The target is a cytosolic fatty-acid binding domain protein from the moth family Noctuidae: MAFLNKNYTFSKQENFDGFLKAVGIPDDKIAKLQNFAPDQKIVQDGDSYVIHTAGPEGPKQIKFQSGVEFDDVIGTDKTPIKTKYTVDGNTVIQNISSDKGSAVFKREFVGDDLIVTITSDKWDGVAKRYYKAA

The starting design is a 78-residue minibinder: MKVELVANEGNMYAFKVGNDYFYYYKDSNRAYYVPDDDNPDDKLEEYLKYLEKYLEEGKGLDEETRKVIRKILKLGSQ

Co-folded model of the target and the binder:
Amino acid sequence: MAFLNKNYTFSKQENFDGFLKAVGIPDDKIAKLQNFAPDQKIVQDGDSYVIHTAGPEGPKQIKFQSGVEFDDVIGTDKTPIKTKYTVDGNTVIQNISSDKGSAVFKREFVGDDLIVTITSDKWDGVAKRYYKAA
Amino acid sequence: MKVELVANEGNMYAFKVGNDYFYYYKDSNRAYYVPDDDNPDDKLEEYLKYLEKYLEEGKGLDEETRKVIRKILKLGSQ
């Protein structure tokens, strides 16, 4: 998989503030979250994958097996979630569920581009975050 | 307040200042301040002062790390 071990740097976004508002993030926190766009890199570790990124609690390494659900936290308030990453060719789909709803973060790796498409059962819009390989 | 370099992954540097984190991405020349609590804006100037003190008084910092800290301080002063 050509996307492995490549660093992707944020380029631009569309409607991410709309997604954050729809899932209940207060307006004062939306500005900070929409401006927080850490790089991301996915590496393989045996039969697992590891996402290297950053979060409010420090540098982040999210280890997963394709199709295996696990518990995690998301956001500055550390909301408990259940999440699952599914790797299918050059697409990595993250399904997230919580007491407050669900979301899908679809990562599509195309050439040097990473396009993250974000949808939610609480929102009829679509958000996108765009990244480029370094 | 303690300041600590907690990660150097080549492109990404992370500094812990108290309970908060500053990130710098070398390839994009971007910095992020991500506080751990709900009251971040009135602490930013204080935390930048502690990071500046770490630059001036910190021992064992290599020149690349010093350049990174200076870039964070410049970005935070805007």

The binder lays its strands across a site that includes the target's Phe36 to Asp39 loop and the stretch from Ala54 to Pro59, with the target's Phe10 and Lys32 also in contact. Every structure and every effect on binding described here is computed, not measured. All substitutions are in the binder, and each variant is compared with the current lead, initially the starting design.

## Variant 1: Ala7

Could you tell me whether tyrosine in place of Ala7, in the first strand, improves predicted affinity?

Result: No, predicted affinity drops. Ala7 rests against the target's Pro59, whereas the variant cannot be placed with confidence. The large ring may be hard to accommodate among these particular neighbours.

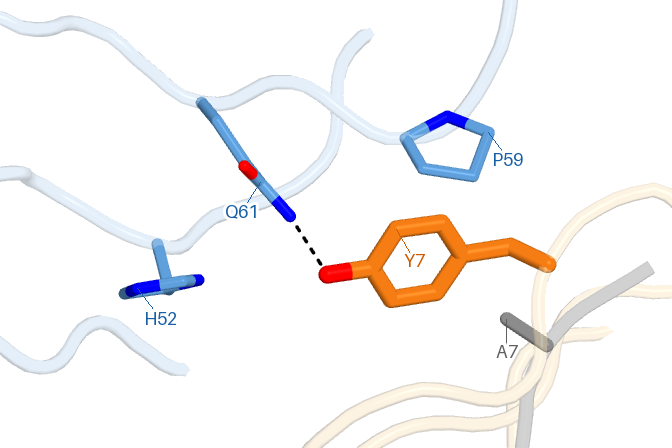
Tyrosine in place of Ala7 near the target's His52, Pro59 and Gln61, with the old side chain gray, the new one orange and target residues blue. Only one of the repeated predictions is pictured each time, with dashes for its possible hydrogen bonds; the discussion ignores those that don't recur across predictions.

## Variant 2: Asn11

Should aspartate in place of Asn11, in the loop after the first strand, be avoided?

Result: Yes, predicted binding falls. Asn11 hydrogen-bonds to the target's Asp39, and the variant has no reliable pose. Replacing an amide with a carboxylate probably sets two negative charges against each other.

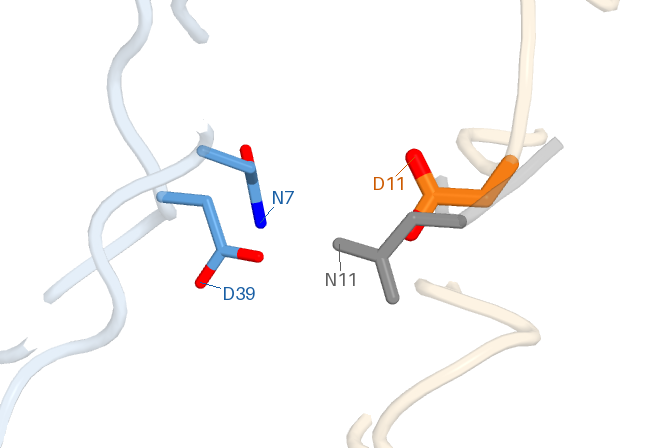
Aspartate in place of Asn11, with the target's Asn7 and Asp39.

## Variant 3: Ala7

With glutamate in place of Ala7, is modelled binding tightened or loosened?

Result: Seemingly neither. Glu7 lies against the target's Pro59 as alanine does, and the binder's Tyr21 adds contact with target Pro56. A longer, flexible side chain fits, but its charge finds no partner.

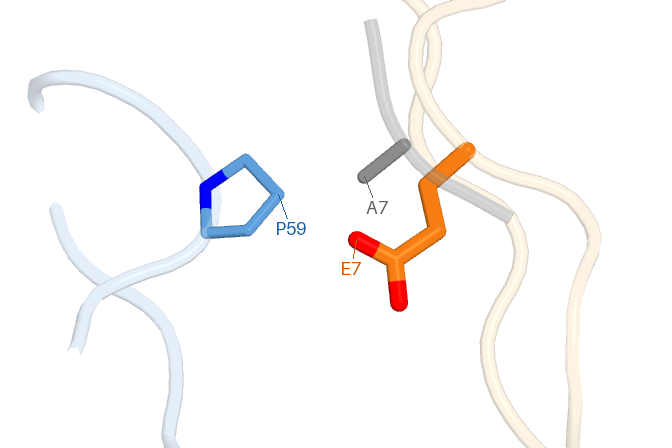
Glutamate in place of Ala7, beside the target's Pro59.

## Variant 4: Glu9

Is predicted binding preserved, improved or reduced with alanine in place of Glu9, in the first strand?

Result: Reduced. Glu9 only grazes the target's His52 and Gln61, yet the alanine variant's placement is uncertain. Such light contact hardly explains the loss, though alanine gives up any chance of side-chain hydrogen bonds there.

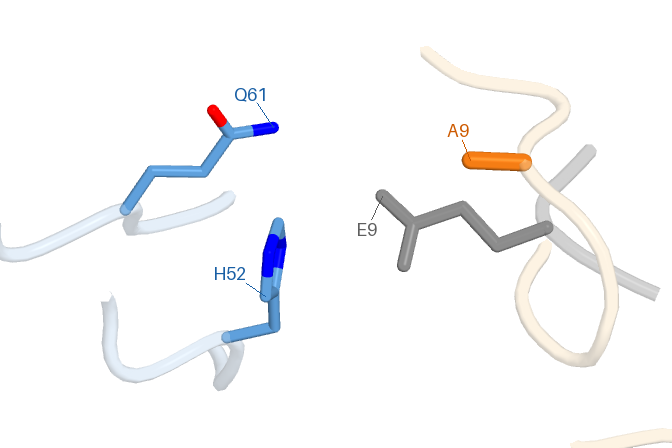
Alanine in place of Glu9, with the target's His52 and Gln61.

## Variant 5: Tyr23

Is glutamine in place of Tyr23, in the third strand, worth synthesizing for tighter binding?

Result: No, it is predicted to bind far worse. Tyr23 nestles against the target's Phe36, Ala54, Gly58 and Pro59 and hydrogen-bonds to the backbone of Gly55 and Gly58. No convincing complex emerges with glutamine, which presumably cannot match a broad ring tipped with a hydroxyl.

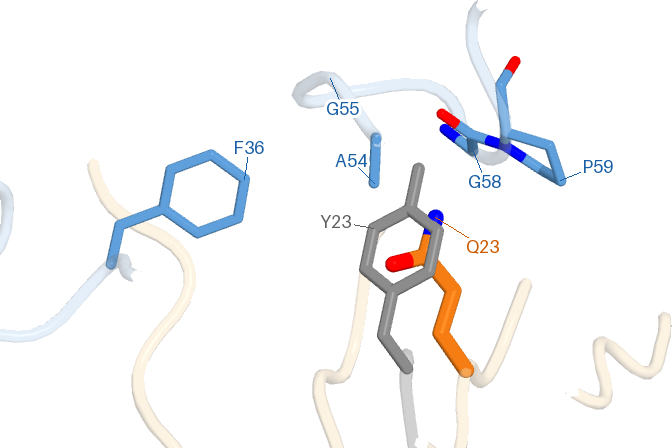
Glutamine in place of Tyr23, among the target's Phe36, Ala54, Gly55, Gly58 and Pro59.

## Variant 6: Pro40

Is tyrosine in place of Pro40, in the first helix, expected to enhance or reduce affinity?

Result: It is expected to do neither. Both residues lean on the target's Lys32, and the larger ring finds no additional partner.

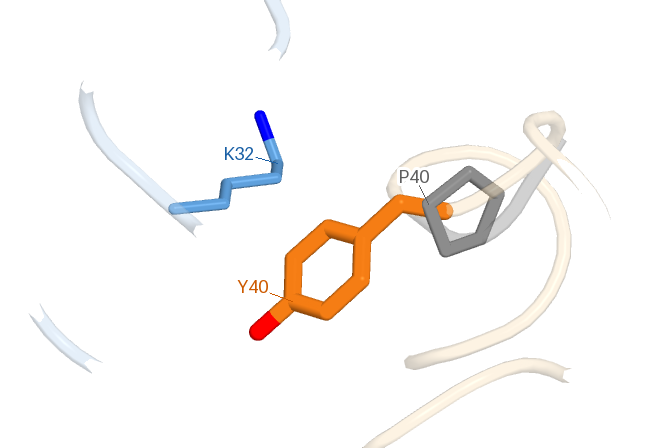
Tyrosine in place of Pro40, beside the target's Lys32.

## Variant 7: Tyr21 and Asp41

Do histidine in place of Tyr21 and glutamate in place of Asp41 together improve predicted affinity?

Result: No, predicted affinity drops. Tyr21, in the third strand, covers the target's Glu57 to Pro59 and hydrogen-bonds to the Glu57 backbone. Asp41, in the first helix, forms a salt bridge with target Lys32. The variant lacks a trustworthy pose, and either the smaller ring or the longer acid could be responsible.

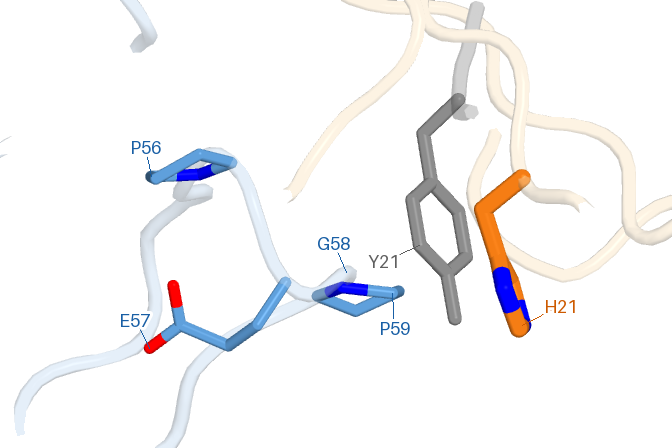
Histidine in place of Tyr21, laid onto the earlier design's pose, with the target's Pro56 to Pro59.

## Variant 8: Val34

Should glutamine in place of Val34, in the fourth strand, be avoided?

Result: Not necessarily; it is predicted to be neutral. Valine touches the target's Phe36 and Pro56, while glutamine keeps only Pro56. This position's contact with Phe36 seems dispensable.

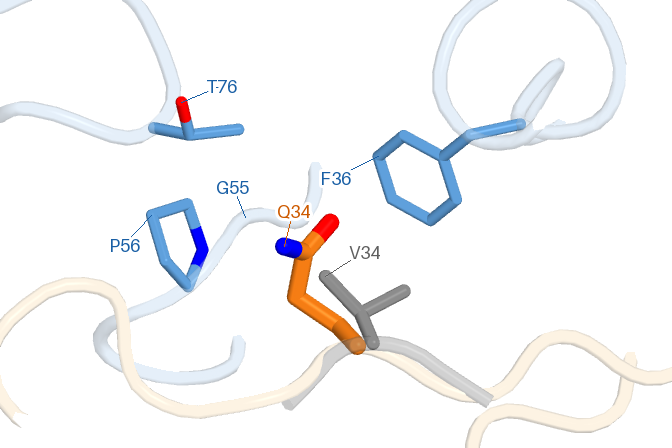
Glutamine in place of Val34, with the target's Phe36, Gly55, Pro56 and Thr76.

## Variant 9: Tyr25

With phenylalanine in place of Tyr25, in the third strand, is modelled binding tightened or loosened?

Result: Greatly tightened, by the look of it. Both rings sit against the target's Pro38 and Asp39. Tyrosine's hydroxyl makes no hydrogen bond to the target, so removing it may spare the cost of burying an unpaired polar group. The binder's Asp27 also gains a hydrogen bond to target Asn7 and contact with Ala134, though it comes close to the like-charged Asp39. This variant becomes the current lead.

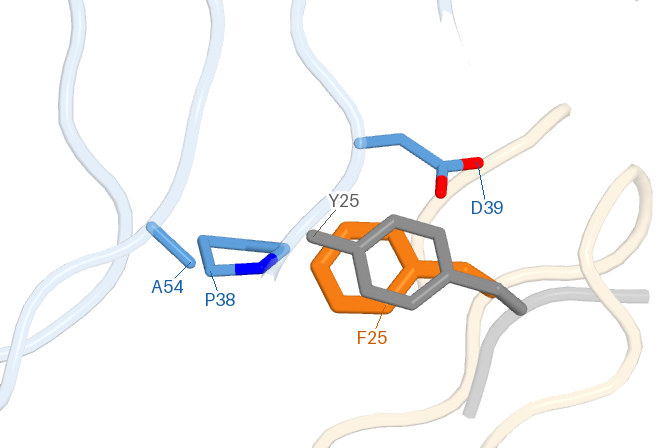
Phenylalanine in place of Tyr25, with the target's Pro38, Asp39 and Ala54.

## Variant 10: Asp27 and Tyr32

Is predicted binding preserved, improved or reduced with alanine in place of Asp27 and arginine in place of Tyr32?

Result: Sharply reduced. Tyr32, in the fourth strand, lies along the target's Asn35 to Ala37 and hydrogen-bonds to the Ala37 backbone. Alanine in the loop cannot make Asp27's hydrogen bond to target Asn7. With no dependable pose for the variant, the two effects cannot be separated.

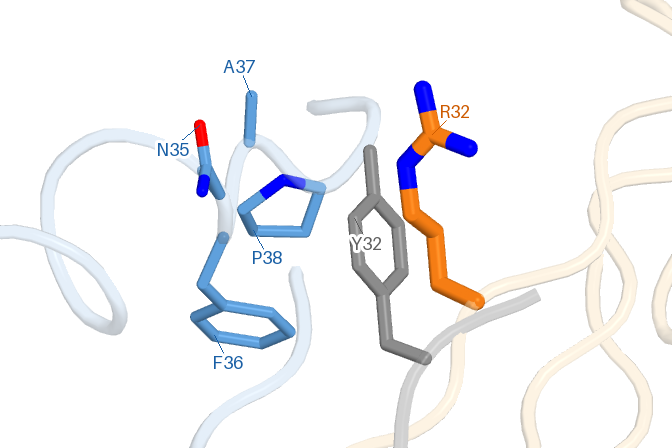
Arginine in place of Tyr32, with the target's Asn35 to Pro38.

## Variant 11: Glu9 and Tyr32

Is a variant with proline in place of Glu9 and glutamine in place of Tyr32 worth synthesizing?

Result: No, predicted binding is much weaker. Pro9 merely touches the target's Gln61, to which Glu9 hydrogen-bonds in the current lead. Gln32 hydrogen-bonds to the backbone of target Asn35 and Ala37 but loses contact with Phe36. The binder's Arg30 also switches its hydrogen bond from the target's Phe10 backbone to that of Ala37. Lost aromatic packing and a strand strained by proline are both plausible causes.

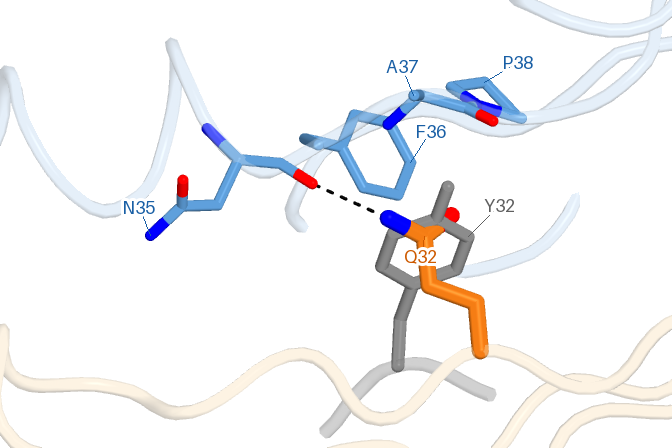
Glutamine in place of Tyr32, with the target's Asn35 to Pro38.

## Variant 12: Asp27

Is phenylalanine in place of Asp27, in the loop after the third strand, expected to enhance or reduce affinity?

Result: It is expected to reduce it. Phe27 touches the target's Asn7 and Ala134, and its backbone hydrogen-bonds to Asp39. However, its side chain cannot hydrogen-bond to Asn7, and the binder's Asn11 trades target Asp39 for Asn7. The original polar arrangement seems to matter more than relieving the repulsion between acids.

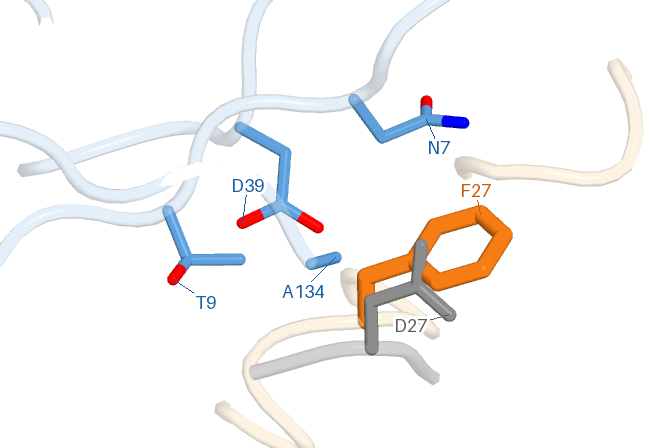
Phenylalanine in place of Asp27, with the target's Asn7, Thr9, Asp39 and Ala134.

## Variant 13: Phe25 and Arg30

Could you tell me whether arginine in place of Phe25, with valine in place of Arg30, improves predicted affinity?

Result: No, predicted affinity drops steeply, and the variant's position is unresolved. Arginine puts a charge where a nonpolar ring meets the target's Pro38. Valine, in the fourth strand, lacks Arg30's means of hydrogen-bonding to the target's Phe10 backbone. Either could do the damage.

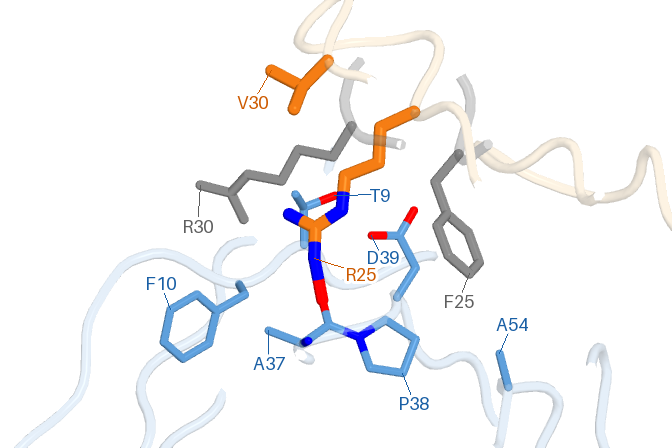
Arginine in place of Phe25 and valine in place of Arg30, with the target's Thr9, Phe10, Ala37 to Asp39 and Ala54.

## Variant 14: Ala14 and Phe25

Should serine in place of Ala14, combined with threonine in place of Phe25, be avoided?

Result: Yes, predicted binding falls a long way. Ala14, in the second strand, touches the target's Pro59, while Phe25 covers target Pro38 and Asp39. The variant yields no credible pose. Both substitutions bring hydroxyls to these contacts and threonine also removes the ring, but neither is tested alone.

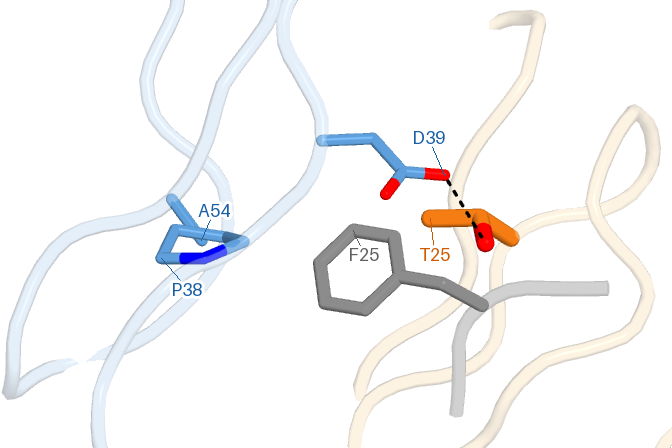
Threonine in place of Phe25, with the target's Pro38, Asp39 and Ala54.

## Variant 15: Asp27 and Ser28

With histidine in place of Asp27 and glycine in place of Ser28, is modelled binding tightened or loosened?

Result: Loosened, it appears. His27 keeps contact with the target's Ala134 but loses the hydrogen bond to Asn7. Gly28 gives up serine's hydrogen bond to target Asp39 and only brushes Thr9. The binder's Arg30 also releases the target's Phe10 backbone. Together, these losses suggest a less firmly anchored loop.

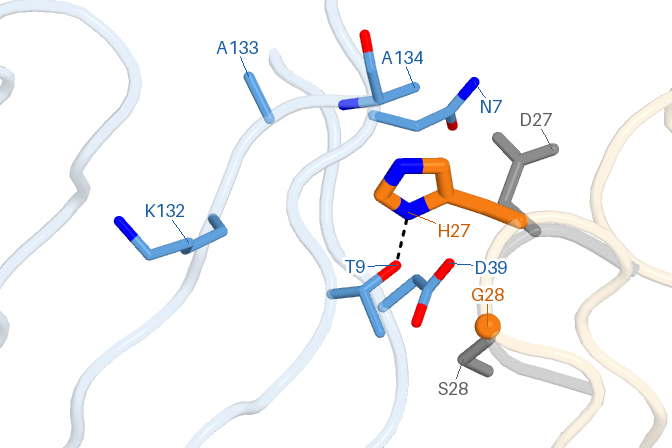
Histidine in place of Asp27 and glycine in place of Ser28, with the target's Asn7, Thr9, Asp39 and Lys132 to Ala134.

## Variant 16: Gly10 and Asn19

Is predicted binding preserved, improved or reduced with glutamate in place of Gly10 and aspartate in place of Asn19, both in loops?

Result: Improved. Gly10 has no lasting contact, whereas Glu10 forms a salt bridge with the target's Lys41. Position 19 has no steady partner before or after. The binder's Glu9 gains a hydrogen bond to target His52 and its Met12 meets Thr53, while its Asn11 leaves target Asp39 for contact with Asn7. The salt bridge is a plausible contributor, though neither substitution is isolated. Both join Phe25 in the current lead.

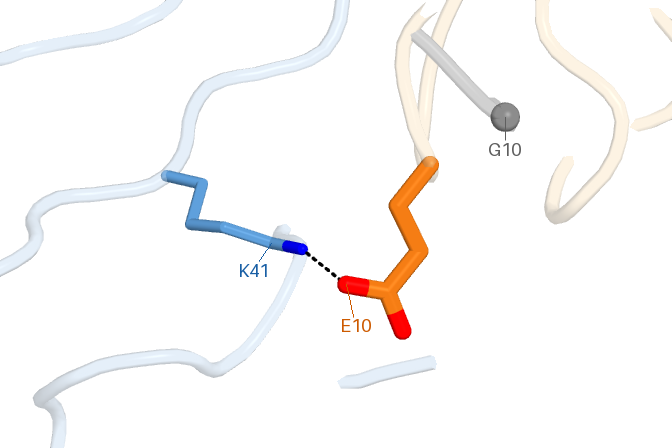
Glutamate in place of Gly10, beside the target's Lys41.

## Variant 17: Glu9

Is aspartate in place of Glu9 worth synthesizing for tighter binding?

Result: No, it is expected to bind far more weakly. Glu9 hydrogen-bonds to the target's His52 and Gln61, while Asp9 holds no steady contact. The charge is unchanged but the side chain is one carbon shorter, so reach probably matters.

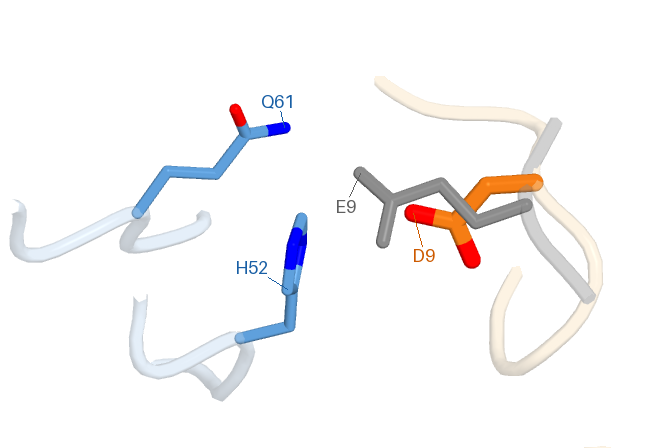
Aspartate in place of Glu9, with the target's His52 and Gln61.

## Variant 18: Ala7 and Tyr21

Are tyrosine in place of Ala7 and tryptophan in place of Tyr21 together expected to enhance or reduce affinity?

Result: Neither, according to the prediction. Tyr7 touches the target's Pro59 and Gln61. Trp21 keeps the hydrogen bond to the target's Glu57 backbone and extends its packing to Pro59. The binder's Glu9 loses both hydrogen bonds, perhaps offsetting these gains. Tyr7 is thus tolerated in this setting, unlike in the starting design.

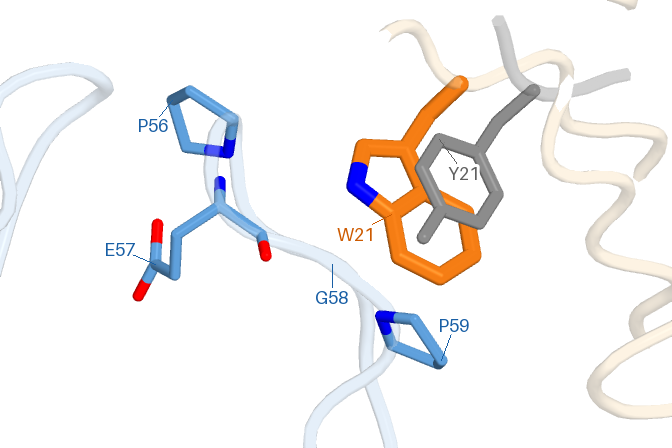
Tryptophan in place of Tyr21, with the target's Pro56 to Pro59.

## Variant 19: Leu73

Does isoleucine in place of Leu73, in the second helix, improve predicted affinity?

Result: No, predicted affinity drops. Neither residue has steady contact with the target, so direct contacts offer no explanation. The binder's Glu9 loses target His52 and its Met12 loses Thr53, possibly through a shift in the binder's own packing.

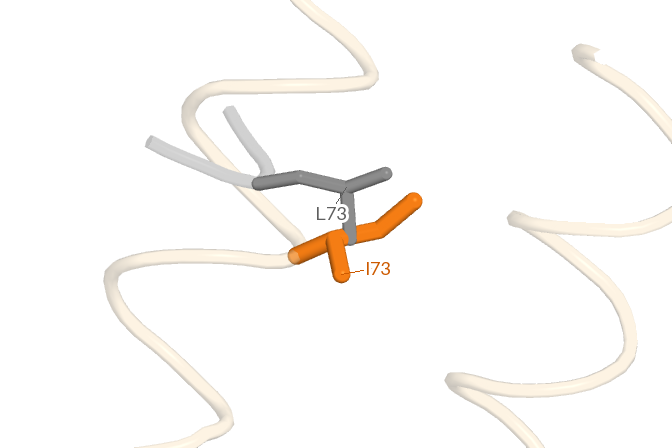
Isoleucine in place of Leu73, with the old binder laid onto the new pose and no target residue near enough to draw.

## The final design

The best design is variant 16, which carries Glu10, Asp19 and Phe25: MKVELVANEENMYAFKVGDDYFYYFKDSNRAYYVPDDDNPDDKLEEYLKYLEKYLEEGKGLDEETRKVIRKILKLGSQ

It is predicted to bind far better than the starting design, and its interface is modelled with confidence.

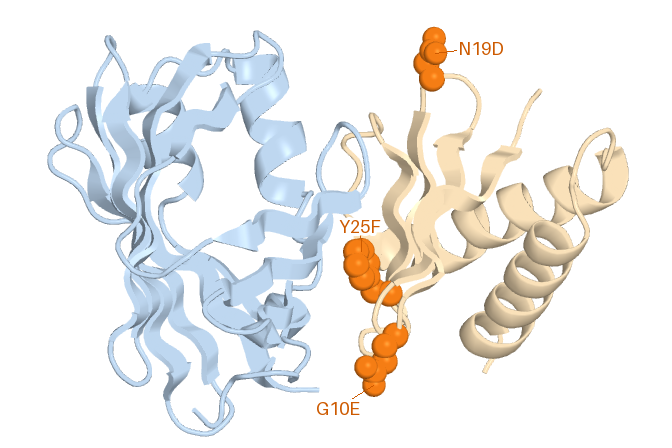
The final complex, with the target pale blue, the binder pale orange and side chains that differ from the start as orange spheres.

## What this target wants

The predictions favor an aromatic centre on the binder: Tyr23 against the target's Phe36 and Ala54 to Pro59 stretch, and Phe25, without a hydroxyl, against target Pro38. They also support keeping large rings at binder positions 21 and 32, though that evidence comes from paired substitutions.

Around this centre, they favor polar side chains with suitable reach: Glu9 for the target's His52 and Gln61, Asp27 for its Asn7, and probably Glu10 for its Lys41. The binder's Ser28 and Arg30, which hydrogen-bond to target Asp39 and the Phe10 backbone, look worth retaining. Positions 34 and 40 tolerate the substitutions tried, while position 7 depends on context.

The predictions argue against aspartate at binder position 11, a shorter side chain at 9, and swapping the central rings for polar chains. Even a conservative substitution away from the interface, as at Leu73, can lower predicted affinity.